# Tuning a nanobody against ribosomal protein uL24

The target was large ribosomal subunit protein uL24 from Planctomycetota.

Target sequence: MARNVKKGDVVAVITGDDRGKTGEVIRVFARDRKVLVQGVNRVYRHLRPSRRHPHGGRIQKEMPISISNVLPIDPKTNQPTRVGFKINEDGSKERVARKSGQSLGTVRKAKK

Starting nanobody, numbered sequentially along the chain: EVKLVESGGGLVQPGGSLRLSCAASGGSSLSNFAGWYRQTPGKQRDLVADILSPSFKRYGDSVKGRFTISRDNTKNTVYLQMNSLKPEDTAVYYCARAELGTFPITEESYPYWGQGTQVTVSS

In silico complex, binder last:
Amino acid sequence: MARNVKKGDVVAVITGDDRGKTGEVIRVFARDRKVLVQGVNRVYRHLRPSRRHPHGGRIQKEMPISISNVLPIDPKTNQPTRVGFKINEDGSKERVARKSGQSLGTVRKAKK
Amino acid sequence: EVKLVESGGGLVQPGGSLRLSCAASGGSSLSNFAGWYRQTPGKQRDLVADILSPSFKRYGDSVKGRFTISRDNTKNTVYLQMNSLKPEDTAVYYCARAELGTFPITEESYPYWGQGTQVTVSS
């Protein structure tokens, strides 16, 4: 899959009902190919008054969306980007925005 | 009610350093996005730096390599380390916080602002 998304990325939702929204990736479900993005795909659960919840109420919770619905945002261009990789002189590996080369974080620390 | 309190401004000689702090209180614990803007009289506010996640930081072109933004989630505080200060860095510096909405991420993405702290770089 062309998309590389990890916890802590700021992503844009590029398709679906949440298209145009942005948020930080809270969790990646690699086996299911889904992500939780803060502020995205919030579902309201309406709790009726009950013994466990005597006041009831409305609860918001982010629900997973397909990883194919998001792309990381390039901090340099402020636009969605695909991810590439760069090996630094010290052997460390970085994720980079493909078009700008802007670092998106370190994947592998420098070799010892 | 969200309150943002900036500190760390002041008078410094060219080449000097300052560390700005912005503590948030009175609302949710930590907003998702935090940043610093600056303004000189008669001009629009300019992005100095923002931090949207530990790995997502943006810097204005004039401060790249000299300023570093960081965040301490346990203290609900964002910092701006300002090194190699120049007279053109003289401005009122404002802390900004946001809950996320849409891209592109602009000044309008930040609904919460501090009162500002003066930074003056002069010999």

All structures and binding outcomes here were computed, not measured in an assay.

## Trial 1

Following S55D, P104R, I105M and T106F, the binder was predicted to bind about as tightly as before. In CDR2, D55 formed a salt bridge with target K6, where serine had only grazed the surface. In CDR3, R104 hydrogen-bonded to the target's R19 backbone, M105 lay against its I73 and N78, and F106 reached its Q79 and P80.

However, binder position 105 lost its backbone hydrogen bond to target N78, and binder F103 let go of target A12, G20 and P80. Gains and losses may have cancelled. The starting sequence remained the working design.

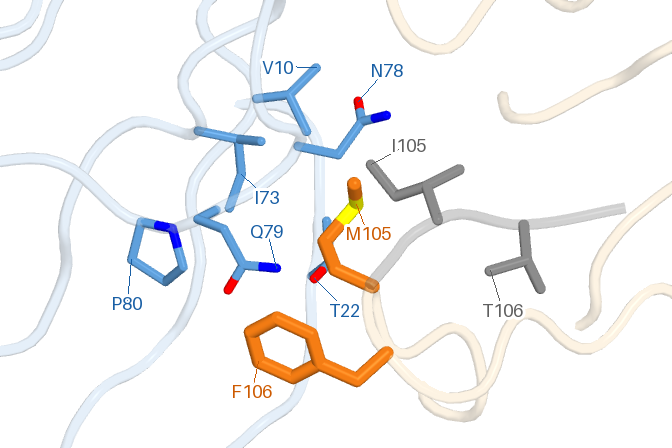
I105M and T106F near target I73, N78, Q79 and P80, with old side chains gray, new ones orange and target residues blue. Here and below, any dashes link polar atoms that lie close in one sampled model; only those that persist from model to model count as bonds in the text.

## Trial 2

The binder was altered by L30I and P104I, and its predicted grip tightened. I30 in CDR1 only brushed target Q38, and I104 gave up proline's faint contact with target N78, so neither side chain explained the gain directly.

Elsewhere, binder S53 settled against target G8, S55 hydrogen-bonded to that glycine's backbone, and L100 met target Q38, although CDR3 lost backbone bonds to target G20 and T22. The benefit may have come from reseating the loops. Both changes were carried forward.

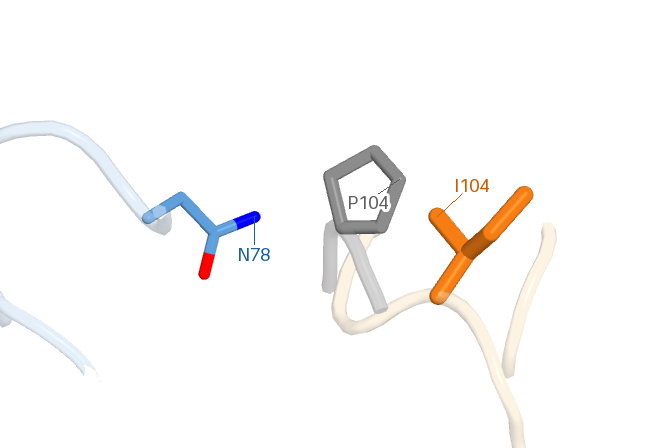
P104I beside target N78.

## Trial 3

The modelled grip of the N32Y, S53V variant loosened greatly, and the complex could not be placed reliably. In the working design, N32 hydrogen-bonded to target E24 and Q38, while S53 bonded to the target's G8 backbone and sat against its E24. Tyrosine is much bulkier than asparagine, and valine has no hydroxyl, so either could have disrupted this polar patch. Neither was kept.

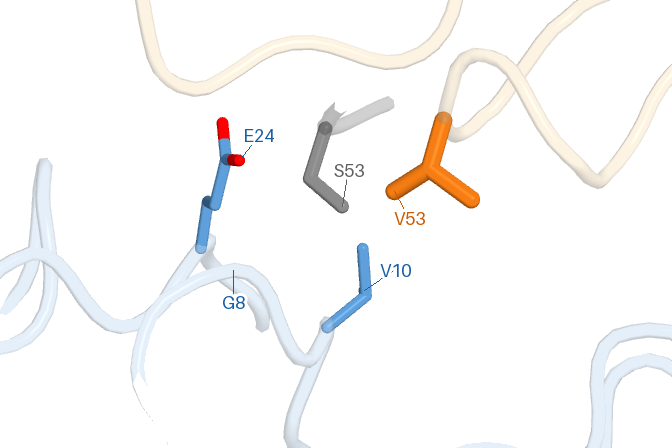
S53V with target G8, V10 and E24.

## Trial 4

With S29F and I105L, the story was much weaker predicted binding and no dependable bound structure. Binder S29 had made no lasting contact, whereas I105 rested on target T22 and bonded through its backbone to target N78. Moving the side-chain branch at 105 or adding a ring at 29 might have reshaped a loop, but the contacts did not settle the cause. Both changes were dropped.

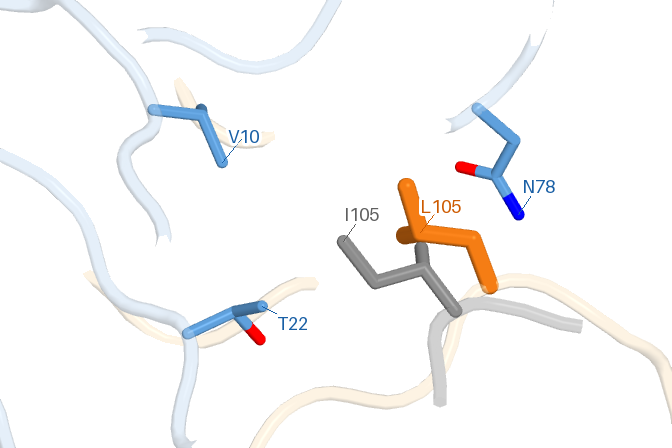
I105L, laid onto the earlier design's pose, with target V10, T22 and N78.

## Trial 5

The prediction for S29K, F56R, L100E and I104R was a large setback, with the binding mode unresolved. Binder positions 29 and 104 had held no steady contact. F56, though, had covered the hydrophobic patch of target V10, I73 and P75, and L100 had lain along target Q38, G39 and R42. Burying a charge costs hydration energy, which made those two changes the likelier causes. The working design stood.

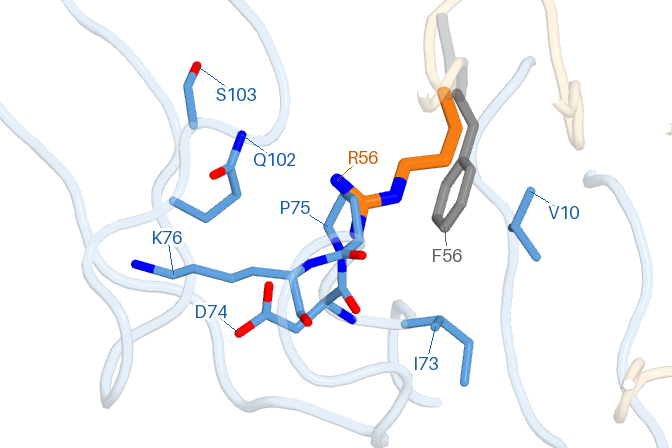
F56R, laid onto the earlier design's pose, near target V10, I73 and P75.

## Trial 6

Following S53N and E107V, the binder was expected to bind far less tightly, and no trustworthy pose emerged. Binder E107 had not engaged the target, but S53 fitted against target G8 and E24. Asparagine can also donate a hydrogen bond, yet may have been too large for that spot. E107V could have contributed indirectly, and both were discarded.

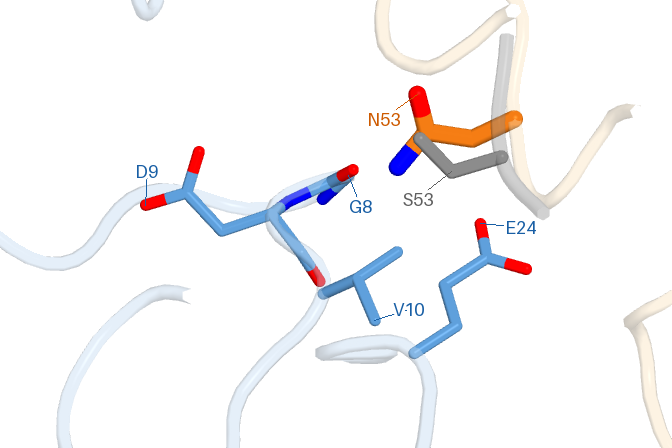
S53N, laid onto the earlier design's pose, with target G8, D9, V10 and E24.

## Trial 7

The binder received E99R and F103P, which tightened its computed grip. Position 99 made no steady target contact before or after. F103 had leaned on target G20 and K21, whereas P103 only skimmed target G20 and T22, so added contact was not the explanation. Proline restricts the backbone and may have steadied CDR3, but its effect could not be separated from the charge reversal at 99. Both joined the working design.

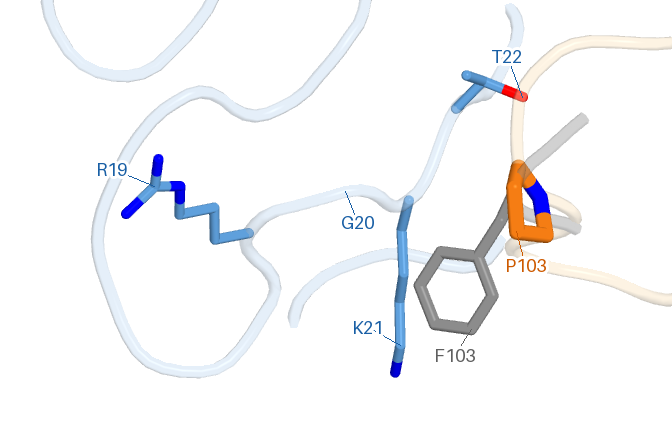
F103P beside target R19, G20, K21 and T22.

## Trial 8

The predicted grip of the S55G, F56I, R58F, G101H variant loosened sharply, leaving its placement uncertain. The changes removed the binder side chains that hydrogen-bonded to the target's G8 backbone (S55) and to its N78 (R58), along with the F56 ring on the hydrophobic patch. H101 also added bulk where glycine had passed close to target K21, T22 and G39. Any of these could have mattered, and none was kept.

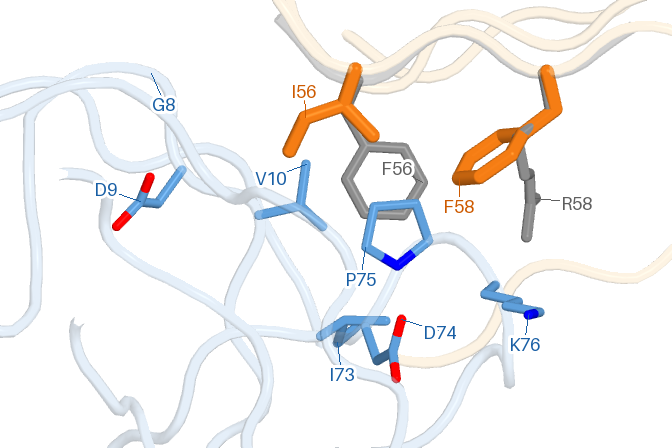
F56I and R58F, laid onto the earlier design's pose, near target V10, I73 and P75.

## Trial 9

As for L100S with G101Q, it was predicted to bind far worse, without a reliable bound arrangement. Serine probably could not cover the surface that binder L100 had occupied on target Q38, G39 and R42. Glutamine at 101 also sacrificed glycine's small size and backbone freedom beside target T22. The working design was unchanged.

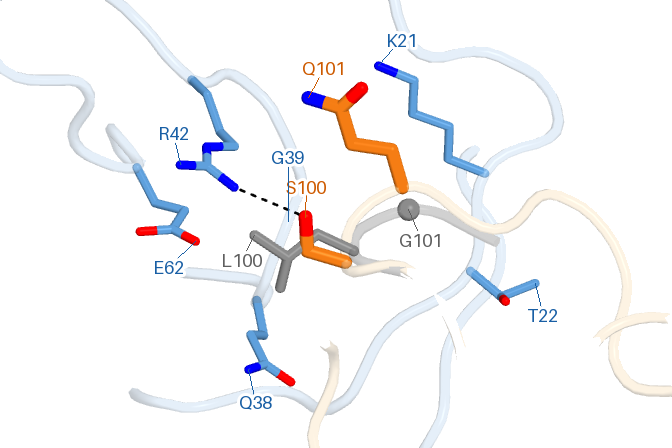
L100S and G101Q with target T22, Q38, G39 and R42.

## Trial 10

Taken together, A34G, S55R, T106A and P111A were a predicted improvement. Binder S55 had hydrogen-bonded to the target's G8 backbone. The longer R55 lay across G8, bonded to the target's K7 backbone and formed a salt bridge with its D9, despite the like charge of target R95 nearby. Binder G34, A106 and A111 made no lasting target contact.

CDR3 also shifted. G101 replaced T102 as the backbone partner of target T22, P103 settled against that threonine, and the I104 backbone bonded to target N78. Binder L52 lost contact with target V10. Arginine offered the most visible explanation, but it was not tested alone, and all four changes were carried forward.

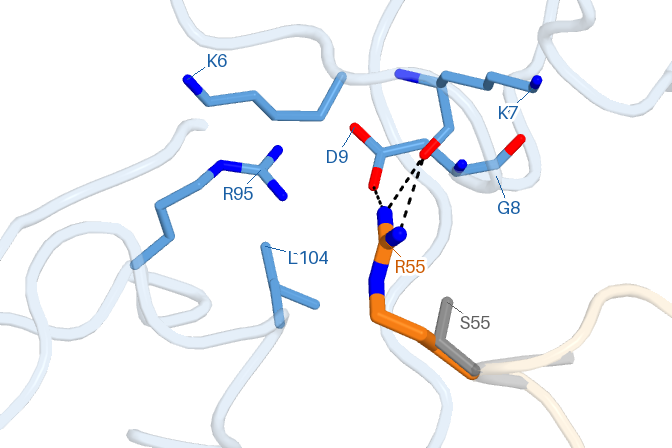
S55R among target K7, G8, D9 and R95.

## Trial 11

Following N32H and L100H, the binder was predicted to hold less tightly. H32 kept the hydrogen bond to target E24 but lost asparagine's side-chain bond to target Q38. H100 still met target G39 and R42 but no longer Q38, suggesting that the rings fitted poorly around that glutamine. Binder T102 again displaced G101 at target T22, and the P103 and I104 contacts disappeared. Neither change was adopted.

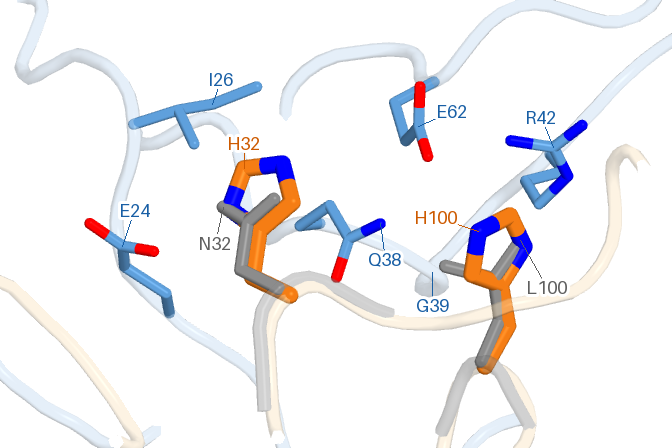
N32H and L100H with target E24, Q38, G39 and R42.

## Trial 12

The binder was altered by S53N and T102N, and its modelled grip loosened greatly, with no convincing pose. Binder T102 had only lightly met target T22, while S53 still bonded to the target's G8 backbone. S53N had now fared badly alongside different partners, strengthening the inference that this site needed serine's compact hydroxyl. Both changes were set aside.

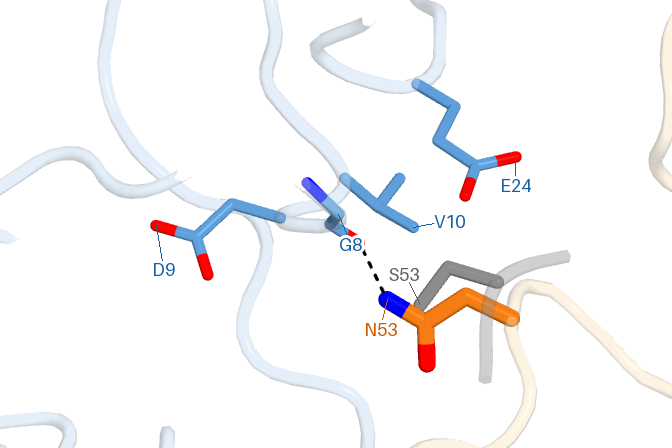
S53N beside target G8, D9, V10 and E24.

## Trial 13

The computed grip of the G101Q, P103Q variant loosened. Q101 reached target K21 and hydrogen-bonded to the target's G39 backbone, but backbone pairing with target T22 passed to binder T102. Q103 traded proline's packing against T22 for a backbone bond, and binder I104 released target N78. The new polar contacts apparently did not compensate for the loop shape that glycine and proline had allowed, and the working design stayed.

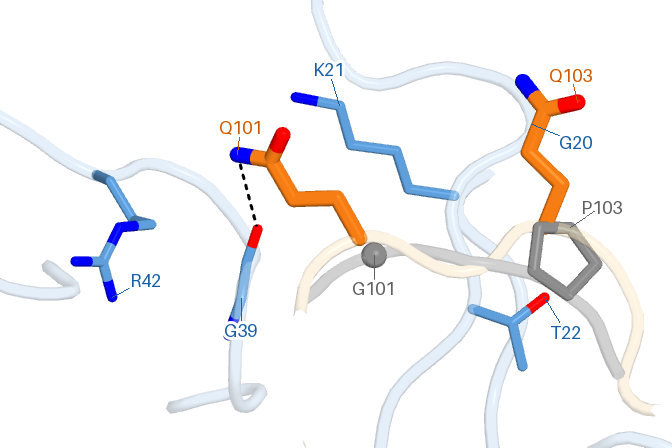
G101Q and P103Q near target K21, T22 and G39.

## Trial 14

For S28D, G34A, R55D and A106F, the upshot was weaker predicted binding. D55 merely grazed target K6, losing arginine's interactions with target K7, G8 and D9. A short acidic side chain was plausibly a poor partner for the acidic D9. Binder F106 gained contact with target N78, but I104 lost its bond there and P103 left target T22. Binder positions 28 and 34 stayed out of contact, and nothing was carried forward.

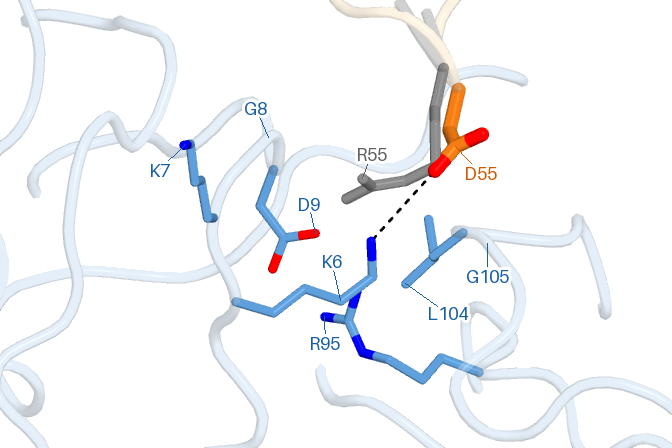
R55D among target K6, K7, G8 and D9.

## Trial 15

The set S28T, R55T, A106T and A111D amounted to a predicted setback. T55 hydrogen-bonded to the target's G8 backbone, as serine once had, but could not replace the salt bridge to target D9. The other new side chains made no steady target contact, while binder G101, P103 and I104 lost their holds on target T22 and N78. This supported a role for R55 without isolating it, and the variant was dropped.

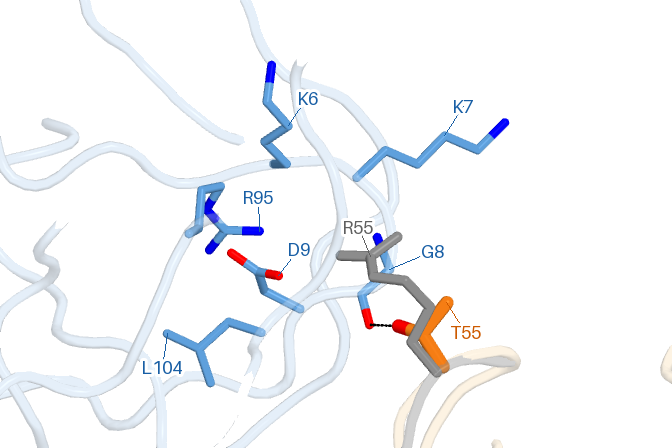
R55T with target K7, G8, D9 and R95.

## Trial 16

Following L100N and G101Y, the binder was predicted to bind far less tightly. The polar N100 kept contact with target G39 but lost Q38 and R42. Y101 leaned on target K21 and ceded the backbone pairing with target T22 to binder T102, and the P103 and I104 contacts went too. A new backbone bond from binder I30 to target Q38 apparently could not offset these losses. Neither change was kept.

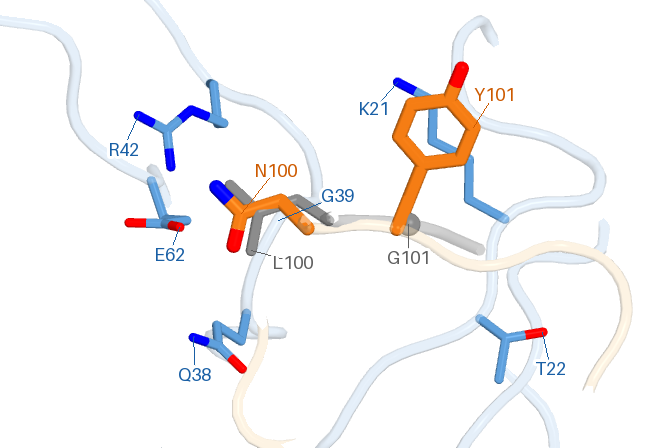
L100N and G101Y with target K21, T22, Q38, G39 and R42.

## The final design

The best design came from trial 10 and was predicted to bind far better than the start, with a confidently modelled interface. It carried L30I, A34G, S55R, E99R, F103P, P104I, T106A and P111A.

Final sequence: EVKLVESGGGLVQPGGSLRLSCAASGGSSISNFGGWYRQTPGKQRDLVADILSPRFKRYGDSVKGRFTISRDNTKNTVYLQMNSLKPEDTAVYYCARARLGTPIIAEESYAYWGQGTQVTVSS

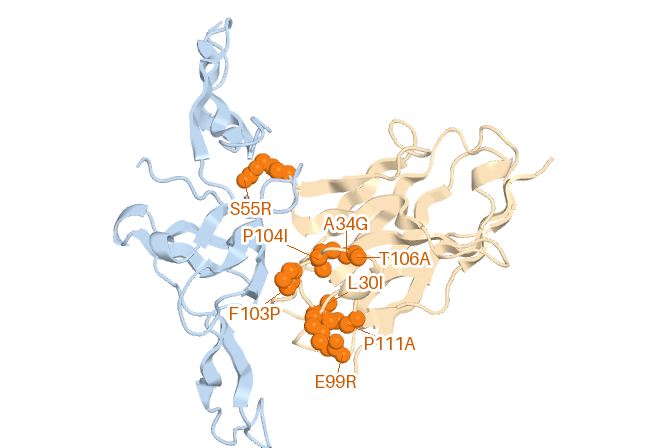
The final complex, with the target pale blue, the binder pale orange and side chains that differ from the start as orange spheres.

## What this target wants from a binder

Because changes always came in groups, preferences at single positions remained inferences. On the polar side of the site, the predictions favored binder N32 bonding to target E24 and Q38, a small serine at 53 against target G8, and a long, positive arginine at 55 reaching target D9. The binder's framework R71 added a salt bridge to target E24.

Nonpolar coverage came from binder F56 over target V10, I73 and P75, from L100 along target Q38, G39 and R42, and from F33, never varied, on target V10, T22 and G23. In CDR3, the predictions favored glycine at 101 and proline at 103, in a loop whose backbone bonded to target T22 and N78.

They disfavored variants with larger residues at binder positions 32, 53 or 101, polar or charged ones at 100, no aromatic ring at 56, or short replacements for R55. New side-chain contacts did not improve predicted binding when they came at the expense of the CDR3 backbone's hold on target N78.